A binder for this site must cover exposed hydrophobic side chains on helices and strands while accommodating a neighbouring loop rich in polar groups. Burying greasy surface is generally favourable, but a polar group stripped of water needs a new partner. The target is a phage tail assembly chaperone protein (E, or 41 or 14), possibly a single domain of it, and the binder is a nanobody.

Target sequence: MFKINQAPTFTRDVSIQIPDGEGFTEAELKTTFRAMPISEADGFDLSTGSGTLDFLKAVVVSFDNLVDDDDNPVPSTPEQISQELDKAYIRLGLVSGYFKGLHKGTLGN

Starting nanobody: QVQLVESGGGLVQAGGSLRLSCAASGFTFIILAMAWYRQAPGKEREWVAAIILVDDSTKYADSVKGRFTISRDNAKNTVYLQMNSLKPEDTAVYYCYVLSVDEYWGQGTQVTVSA

Backbone model:
Amino acid sequence: MFKINQAPTFTRDVSIQIPDGEGFTEAELKTTFRAMPISEADGFDLSTGSGTLDFLKAVVVSFDNLVDDDDNPVPSTPEQISQELDKAYIRLGLVSGYFKGLHKGTLGN
Amino acid sequence: QVQLVESGGGLVQAGGSLRLSCAASGFTFIILAMAWYRQAPGKEREWVAAIILVDDSTKYADSVKGRFTISRDNAKNTVYLQMNSLKPEDTAVYYCYVLSVDEYWGQGTQVTVSA
């Protein structure tokens, strides 16, 4: 039995390249995504900054490992998600992580 | 130092072919997409084709579908635009575009298609 109206999610430790001097440091952002049908994903222009933002607003469900400067957990509210998505370097990692997670999740790790 | 170097433009007769190249170098951040835009004299810059590097999906403007093919070199950050069945209407400066942590543009290469 396979339900045709599923809205599945998947969770990935997404590698974020955080600008640092002339290069970057890497950190993991544990992200839960909604698995979007390819026909719907094709409606977003992933070749532009604004298109990638709109796409991520549609697929990001939560960030599961946010902490403040004192390492206290920060809740993944809609406002907090919006604040993180305002950062280009976070969007860069999230798009890459979404497509790697979707393919690796269906084909193995 | 980020650089985009376009090449392959030139003068060609209608019905001919050209292959544009764009070599991207100096990127420390991952590249999400590469694209070609063009601008004819007196007109706005328009999108031509894009390739999304995370899944190699491609998209084309309606005016070039079936005639132009975007591709990339898997070993390099180099994107190509194979332009076949060229028309005088394809005459423009062609610009390479890269989406990474920021948006980057090349200096452009002239394509002129004579009747």

Residues are numbered sequentially along each chain, not by an antibody scheme. All structures and effects on binding here are a model's predictions, plausible but never measured. Each variant is built on the running best and compared with it, and mutations always refer to the nanobody.

## Variant 1: positions 52, 54 and 99

Ile52→Thr + Val54→Ser + Leu99→Tyr is predicted to diminish binding sharply. No reliable complex emerges. In the starting design, Ile52 rests on target Leu46 and Ser47, Val54 on target Ser96 and Phe99, and Leu99 on target Ser47 and Thr48. Making CDR2 more polar may weaken its hydrophobic packing, but the effects cannot be separated here.

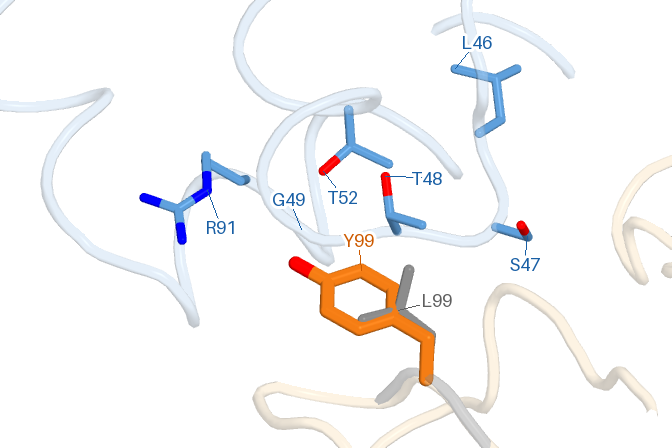
Leu99→Tyr laid onto the earlier pose near target Ser47, Thr48 and Thr52, with the old side chain gray, the new one orange and target residues blue. In every panel, a dashed line is a polar contact in that particular model; the text goes by what most predictions agree on, which may be fewer bonds.

## Variant 2: positions 29, 52 and 55

Phe29→His + Ile52→Val + Asp55→Met leaves predicted binding about the same. His29 keeps the phenylalanine's contacts with target Gln17, Pro19, Phe24 and Leu92, adding a hydrogen bond to the Gln17 backbone. Val52 loses target Ser47, while Met55 reaches beyond target Phe99 to Ile38 and Leu46. Gains and losses may cancel, and the starting design stays.

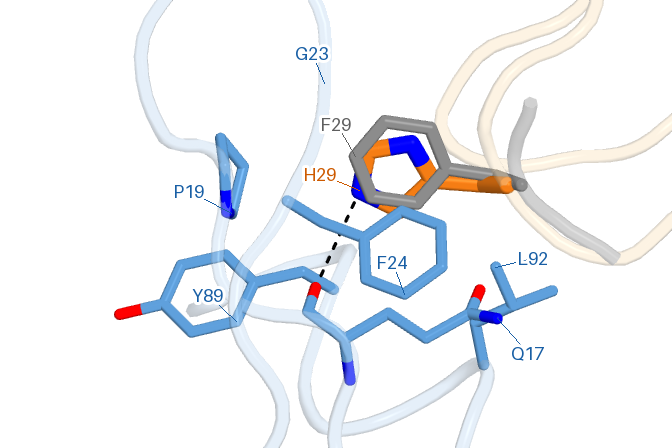
Phe29→His beside target Gln17, Pro19, Phe24 and Leu92.

## Variant 3: positions 28 and 29

With Thr28→Trp + Phe29→Lys, predicted binding is much weaker, and the model cannot place the nanobody with confidence. Thr28 only grazes the target, but Phe29 covers a largely hydrophobic patch on its strands. Exchanging that ring for a charge is a likely cost, although the bulky tryptophan may contribute.

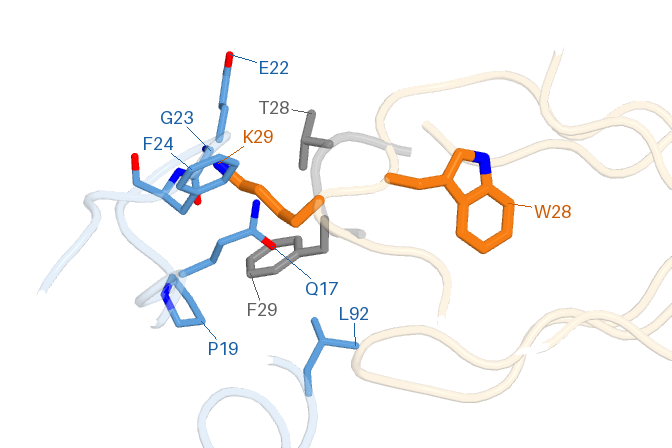
Thr28→Trp + Phe29→Lys laid onto the earlier pose near target Gln17, Pro19 and Phe24.

## Variant 4: position 32

Leu32→Lys scores far below the running best and gives no dependable pose. Leu32, in CDR1, lies against Leu92 and Val95 on a target helix, where a partly buried positive charge would probably go uncompensated.

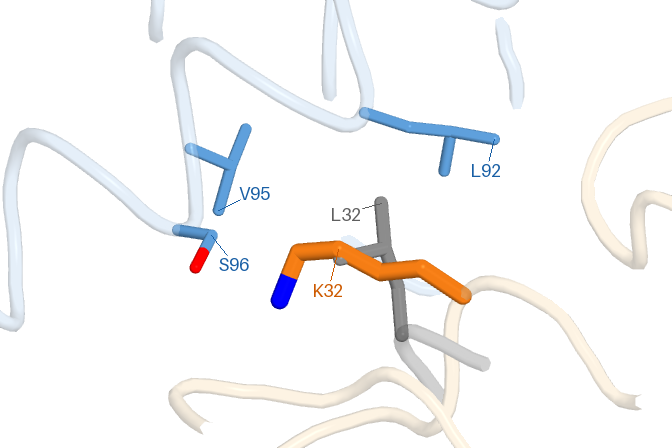
Leu32→Lys beside target Leu92, Val95 and Ser96.

## Variant 5: positions 32 and 100

Leu32→Pro + Ser100→Pro is expected to reduce affinity greatly, leaving the pose uncertain. The leucine that covers the target helix is removed, along with a serine that merely brushes target Leu92. Proline restricts the backbone and lacks an amide hydrogen, so either mutation could distort its loop.

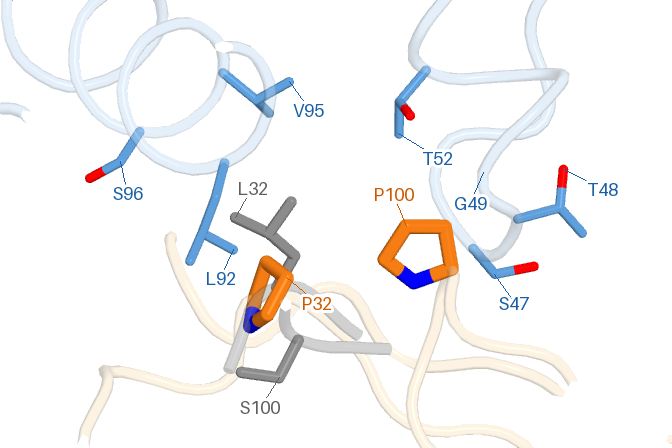
Leu32→Pro + Ser100→Pro laid onto the earlier pose near target Ser47, Leu92 and Val95.

## Variant 6: position 99

Leu99→Tyr is predicted to boost binding and becomes the running best. This CDR3 tyrosine keeps the contacts with target Ser47 and Thr48, extends to Gly49 and Thr52, and hydrogen-bonds to Thr52. A ring with a polar tip seems well suited to these small, mostly polar residues. Elsewhere, nanobody Thr28 settles against target Gly23 and Phe24, and Tyr97 against target Ser47. The result points to the CDR2 mutations as the likely problem in variant 1.

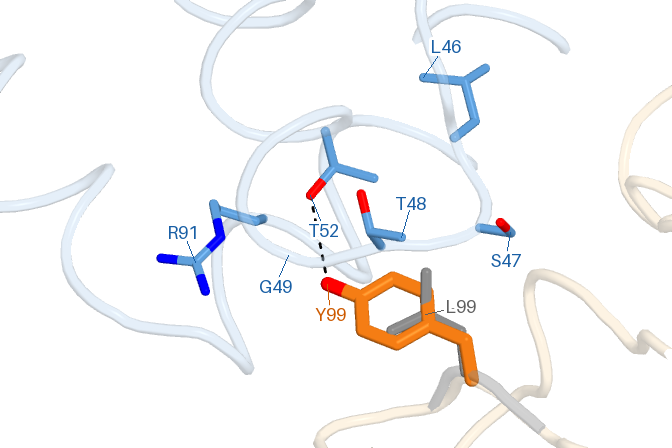
Leu99→Tyr beside target Ser47, Thr48, Gly49 and Thr52.

## Variant 7: positions 32 and 52

Leu32→Phe + Ile52→Val is predicted to be very harmful, and no convincing complex forms. Val52 was tolerated among the mutations of variant 2, so suspicion falls on Phe32, whose rigid ring may not fit where leucine meets target Leu92 and Val95.

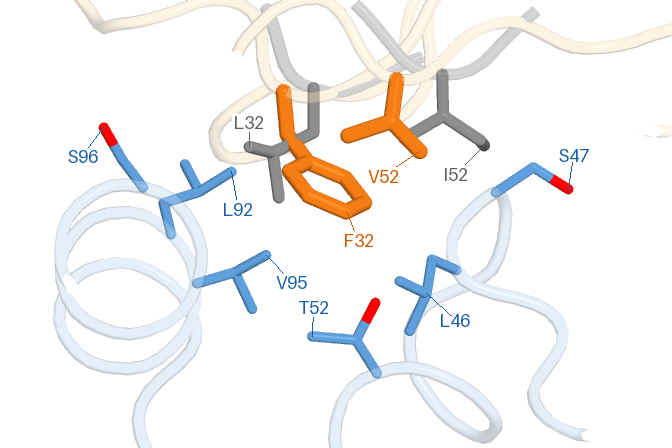
Leu32→Phe + Ile52→Val beside target Leu46, Ser47, Leu92 and Val95.

## Variant 8: positions 28, 32 and 101

Thr28→Lys + Leu32→Gln + Val101→Leu scores far below the running best. The mutations replace side chains touching the target at Gly23 and Phe24, at Leu92 and Val95, and at Tyr89, respectively. Without a trustworthy new pose, the contacts cannot show which is responsible.

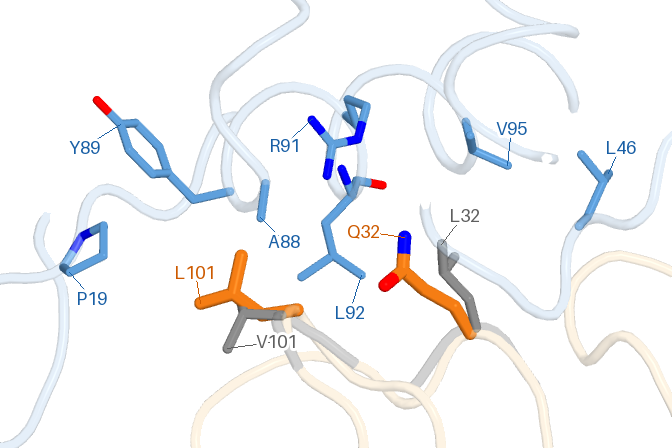
Leu32→Gln + Val101→Leu laid onto the earlier pose near target Tyr89, Leu92 and Val95.

## Variant 9: position 99

Tyr99→Phe makes predicted binding much weaker, and the pose becomes unreliable. Only the hydroxyl that bonds to target Thr52 is removed, suggesting that a ring of this size needs a polar tip here.

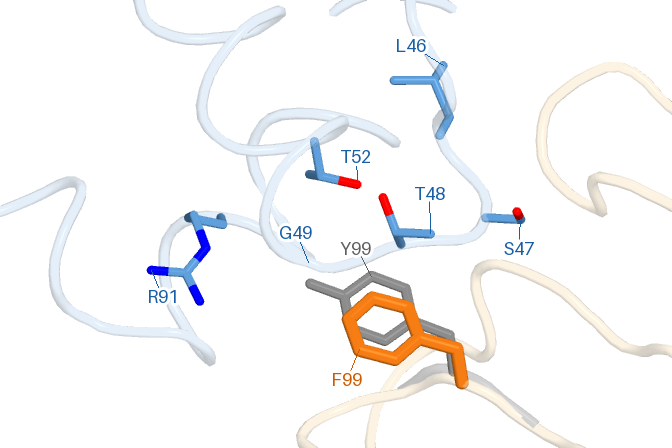
Tyr99→Phe beside target Ser47, Thr48, Gly49 and Thr52.

## Variant 10: positions 54 and 99

Val54→Gly + Tyr99→Asp is expected to reduce affinity severely, with no credible pose. Glycine gives up the side chain that meets target Ser96 and Phe99. Aspartate is charged and probably too short to cover the target from Ser47 to Thr52. Either change could account for the loss.

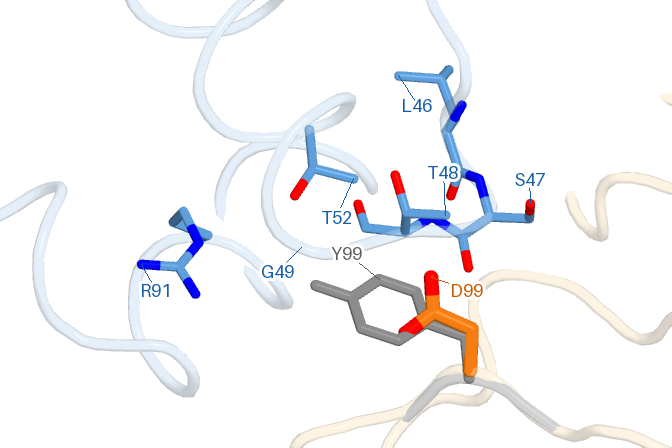
Tyr99→Asp laid onto the earlier pose near target Ser47, Thr48 and Thr52.

## Variant 11: positions 55, 57 and 101

Asp55→Ala + Ser57→Arg + Val101→Leu is predicted to boost binding greatly, and all three mutations are carried forward. Ala55 packs against target Phe99, which the aspartate only skims in the preceding design. Ser57 had no stable partner, whereas Arg57 lies along target Ile38 and forms a salt bridge with Asp42, using both its hydrocarbon stem and its charge. Leu101 adds target Ala88 to the existing Tyr89 contact. Each is a plausible contributor.

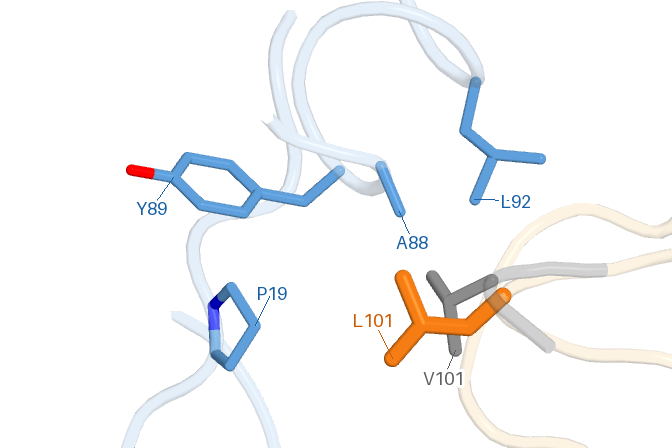
Val101→Leu beside target Pro19, Ala88, Tyr89 and Leu92.

## Variant 12: position 29

Phe29→Leu scores far below the running best. Leucine still reaches target Gln17, Phe24 and Leu92 but misses Pro19, and nanobody Thr28 slips off target Phe24. Hydrophobicity alone seems insufficient: a flat ring, whether phenylalanine or the earlier histidine, spans the patch more fully.

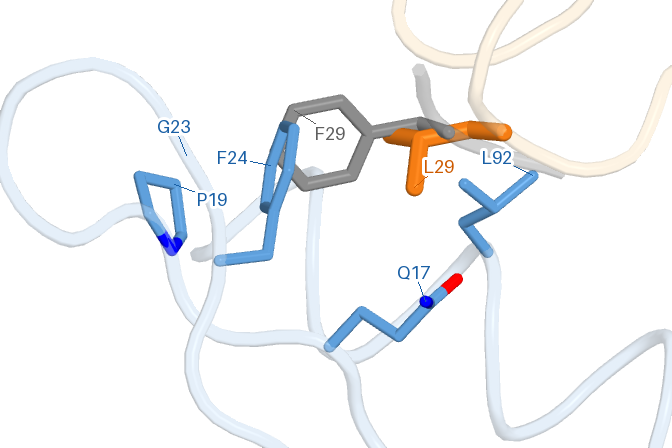
Phe29→Leu beside target Gln17, Pro19, Phe24 and Leu92.

## Variant 13: positions 30, 32 and 52

For Ile30→Ser + Leu32→Tyr + Ile52→Leu, predicted binding is far weaker and the pose is unresolved. Serine could keep Ile30's backbone hydrogen bond to target Gln17, but would offer target Leu92 little cover. Tyr32 adds bulk against the same helix, and Leu52 changes the shape presented to target Leu46. Any of these may matter.

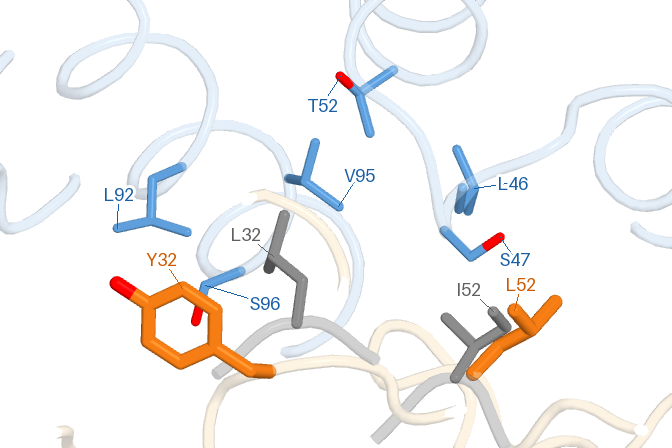
Leu32→Tyr + Ile52→Leu laid onto the earlier pose near target Leu46, Leu92 and Val95.

## Variant 14: position 100

Ser100→Val is predicted to be harmful. Like serine, valine makes only glancing contact with target Leu92. Nanobody Lys59 and Leu101 gain packing on target Asp42 and Leu92, respectively, but Thr28 leaves target Gly23 and Phe24, and Ile30 leaves target Leu92. The branched side chain may shift the loops at CDR1's expense.

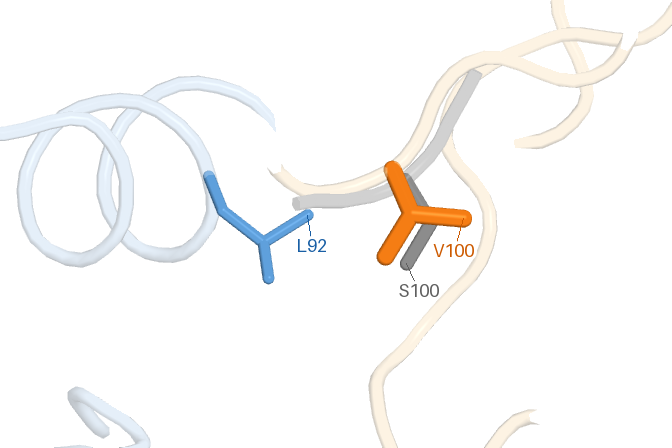
Ser100→Val beside target Leu92.

## Variant 15: position 99

Tyr99→Gln is expected to reduce affinity. Glutamine retains target Ser47 but loses Thr48, Gly49 and Thr52, including the hydrogen bond. Polarity apparently cannot substitute for the ring's breadth.

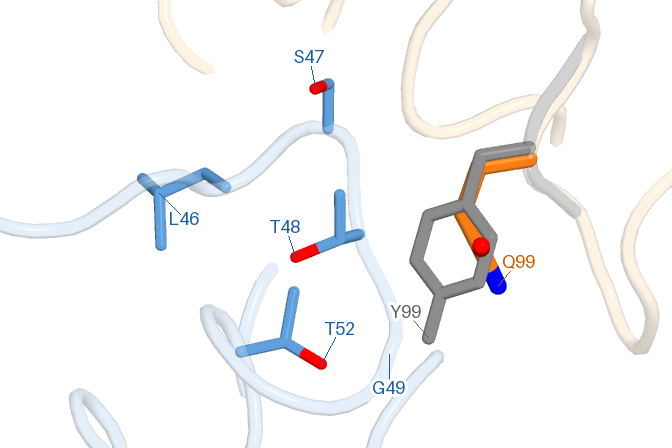
Tyr99→Gln beside target Ser47, Thr48, Gly49 and Thr52.

## Variant 16: positions 32 and 97

Leu32→Gln + Tyr97→His is predicted to be helpful, and the pair enters the running best. Gln32 gives up target Leu92, keeps Val95, and hydrogen-bonds to target Thr52 and the Leu46 backbone. His97 loses the tyrosine's bond to the target Ser47 backbone and hardly touches that residue.

Nanobody Tyr99 also loses its bond to target Thr52, so that bond is dispensable here, perhaps because Gln32 takes over. A neutral amide can evidently find partners at position 32. However, Gln32 also appears in variant 8 with different companions, and it cannot be credited alone.

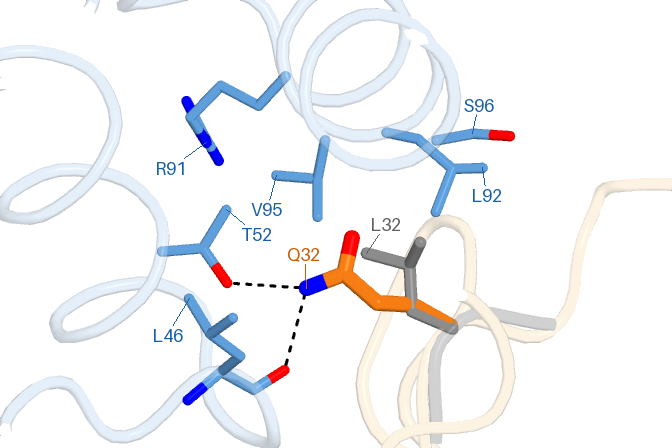
Leu32→Gln beside target Leu46, Thr52, Leu92 and Val95.

## Variant 17: positions 55 and 57

Ala55→Asp + Arg57→Ser is predicted to diminish binding. The salt bridge to target Asp42 and the packing on Ile38 disappear, and Asp55 only brushes target Phe99 and His103. Nanobody Phe29 and Ile30 also leave target Leu92, although Val54 and Leu101 gain packing. Because Leu101 is retained, this reversal supports a contribution from the Ala55 and Arg57 pair, without separating the two.

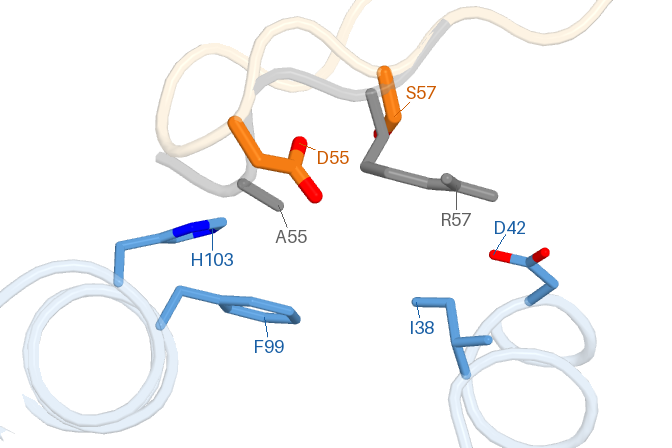
Ala55→Asp + Arg57→Ser beside target Ile38, Asp42, Phe99 and His103.

## Variant 18: positions 29, 32 and 99

Phe29→Tyr + Gln32→Tyr + Tyr99→Met scores far below the running best. Tyr29 preserves the phenylalanine's contacts. Tyr32 bonds to target Thr52 and packs against it, Leu92 and Val95, but forfeits the bond to the Leu46 backbone. Met99 misses target Gly49, and nanobody Ile30 loses both its bond and its packing with target Gln17. The larger CDR1 side chains may displace that loop.

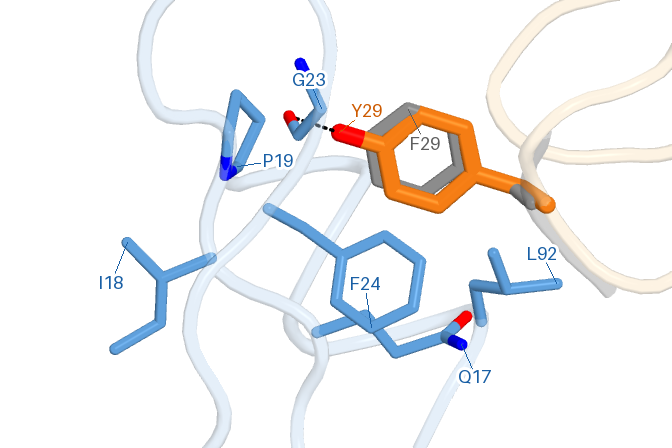
Phe29→Tyr beside target Gln17, Pro19, Phe24 and Leu92.

## Variant 19: positions 100 and 103

Ser100→Asp + Glu103→Asp is expected to reduce affinity sharply, with no well-defined complex. Asp100 would put a charge near target Leu92, and Asp103 may be too short to keep the glutamate's hydrogen bond to the target Gly49 backbone.

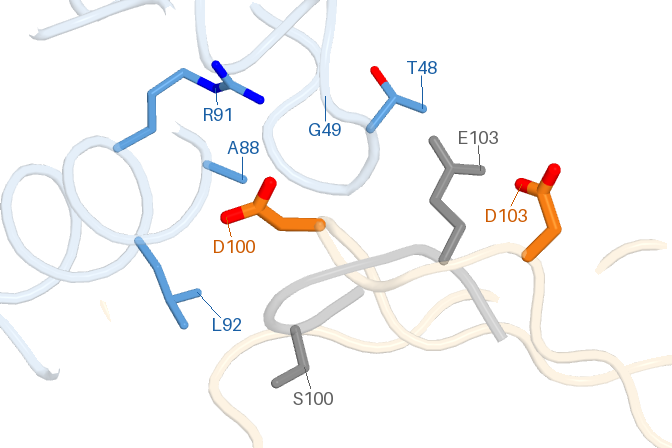
Ser100→Asp + Glu103→Asp laid onto the earlier pose near target Gly49, Arg91 and Leu92.

## What this target favors

The best design overall is variant 16, which carries Leu32→Gln + Asp55→Ala + Ser57→Arg + Tyr97→His + Leu99→Tyr + Val101→Leu. Its interface is modelled with confidence, and its predicted binding is far stronger than that of the starting nanobody.

Final nanobody: QVQLVESGGGLVQAGGSLRLSCAASGFTFIIQAMAWYRQAPGKEREWVAAIILVADRTKYADSVKGRFTISRDNAKNTVYLQMNSLKPEDTAVYYCHVYSLDEYWGQGTQVTVSA

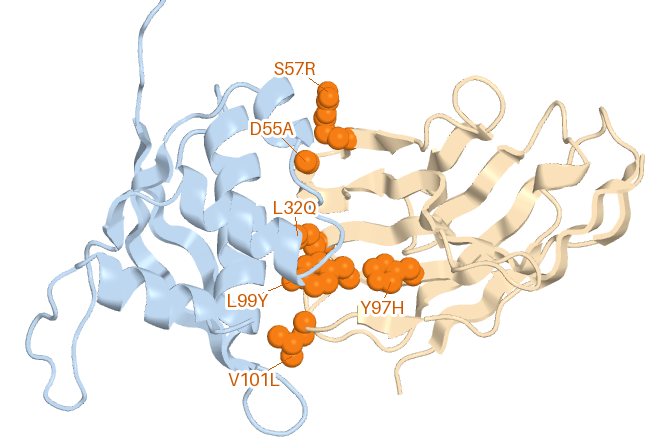
The whole final complex, with the target pale blue, the nanobody pale orange and side chains that differ from the start shown as orange spheres.

In CDR1, the predictions favor a flat ring at position 29 over target Pro19 and Phe24, with Ile30 holding target Gln17 and Leu92. Position 32 suits a medium-sized, uncharged side chain: leucine, or glutamine alongside His97, reaching target Leu46 and Thr52.

In CDR2, they favor nonpolar residues at 52, 54 and 55 against target Leu46, Ser96 and Phe99, together with Arg57 facing target Asp42. Nanobody Lys59 bonds to the target backbone at Asp42 and Phe44. In CDR3, the preferred arrangement is tyrosine at 99 across target Ser47 to Gly49, serine at 100, leucine at 101 against target Ala88 and Tyr89, and Glu103 reaching the target Gly49 backbone.

The predictions argue against lysine at 32, leucine at 29, valine at 100, and replacing the nanobody's tyrosine at 99 with either a purely nonpolar ring or a flexible amide. With less certainty, since these changes come only in combinations, they also discourage aromatic bulk at 32, prolines at 32 and 100, and trimming the valine at 54.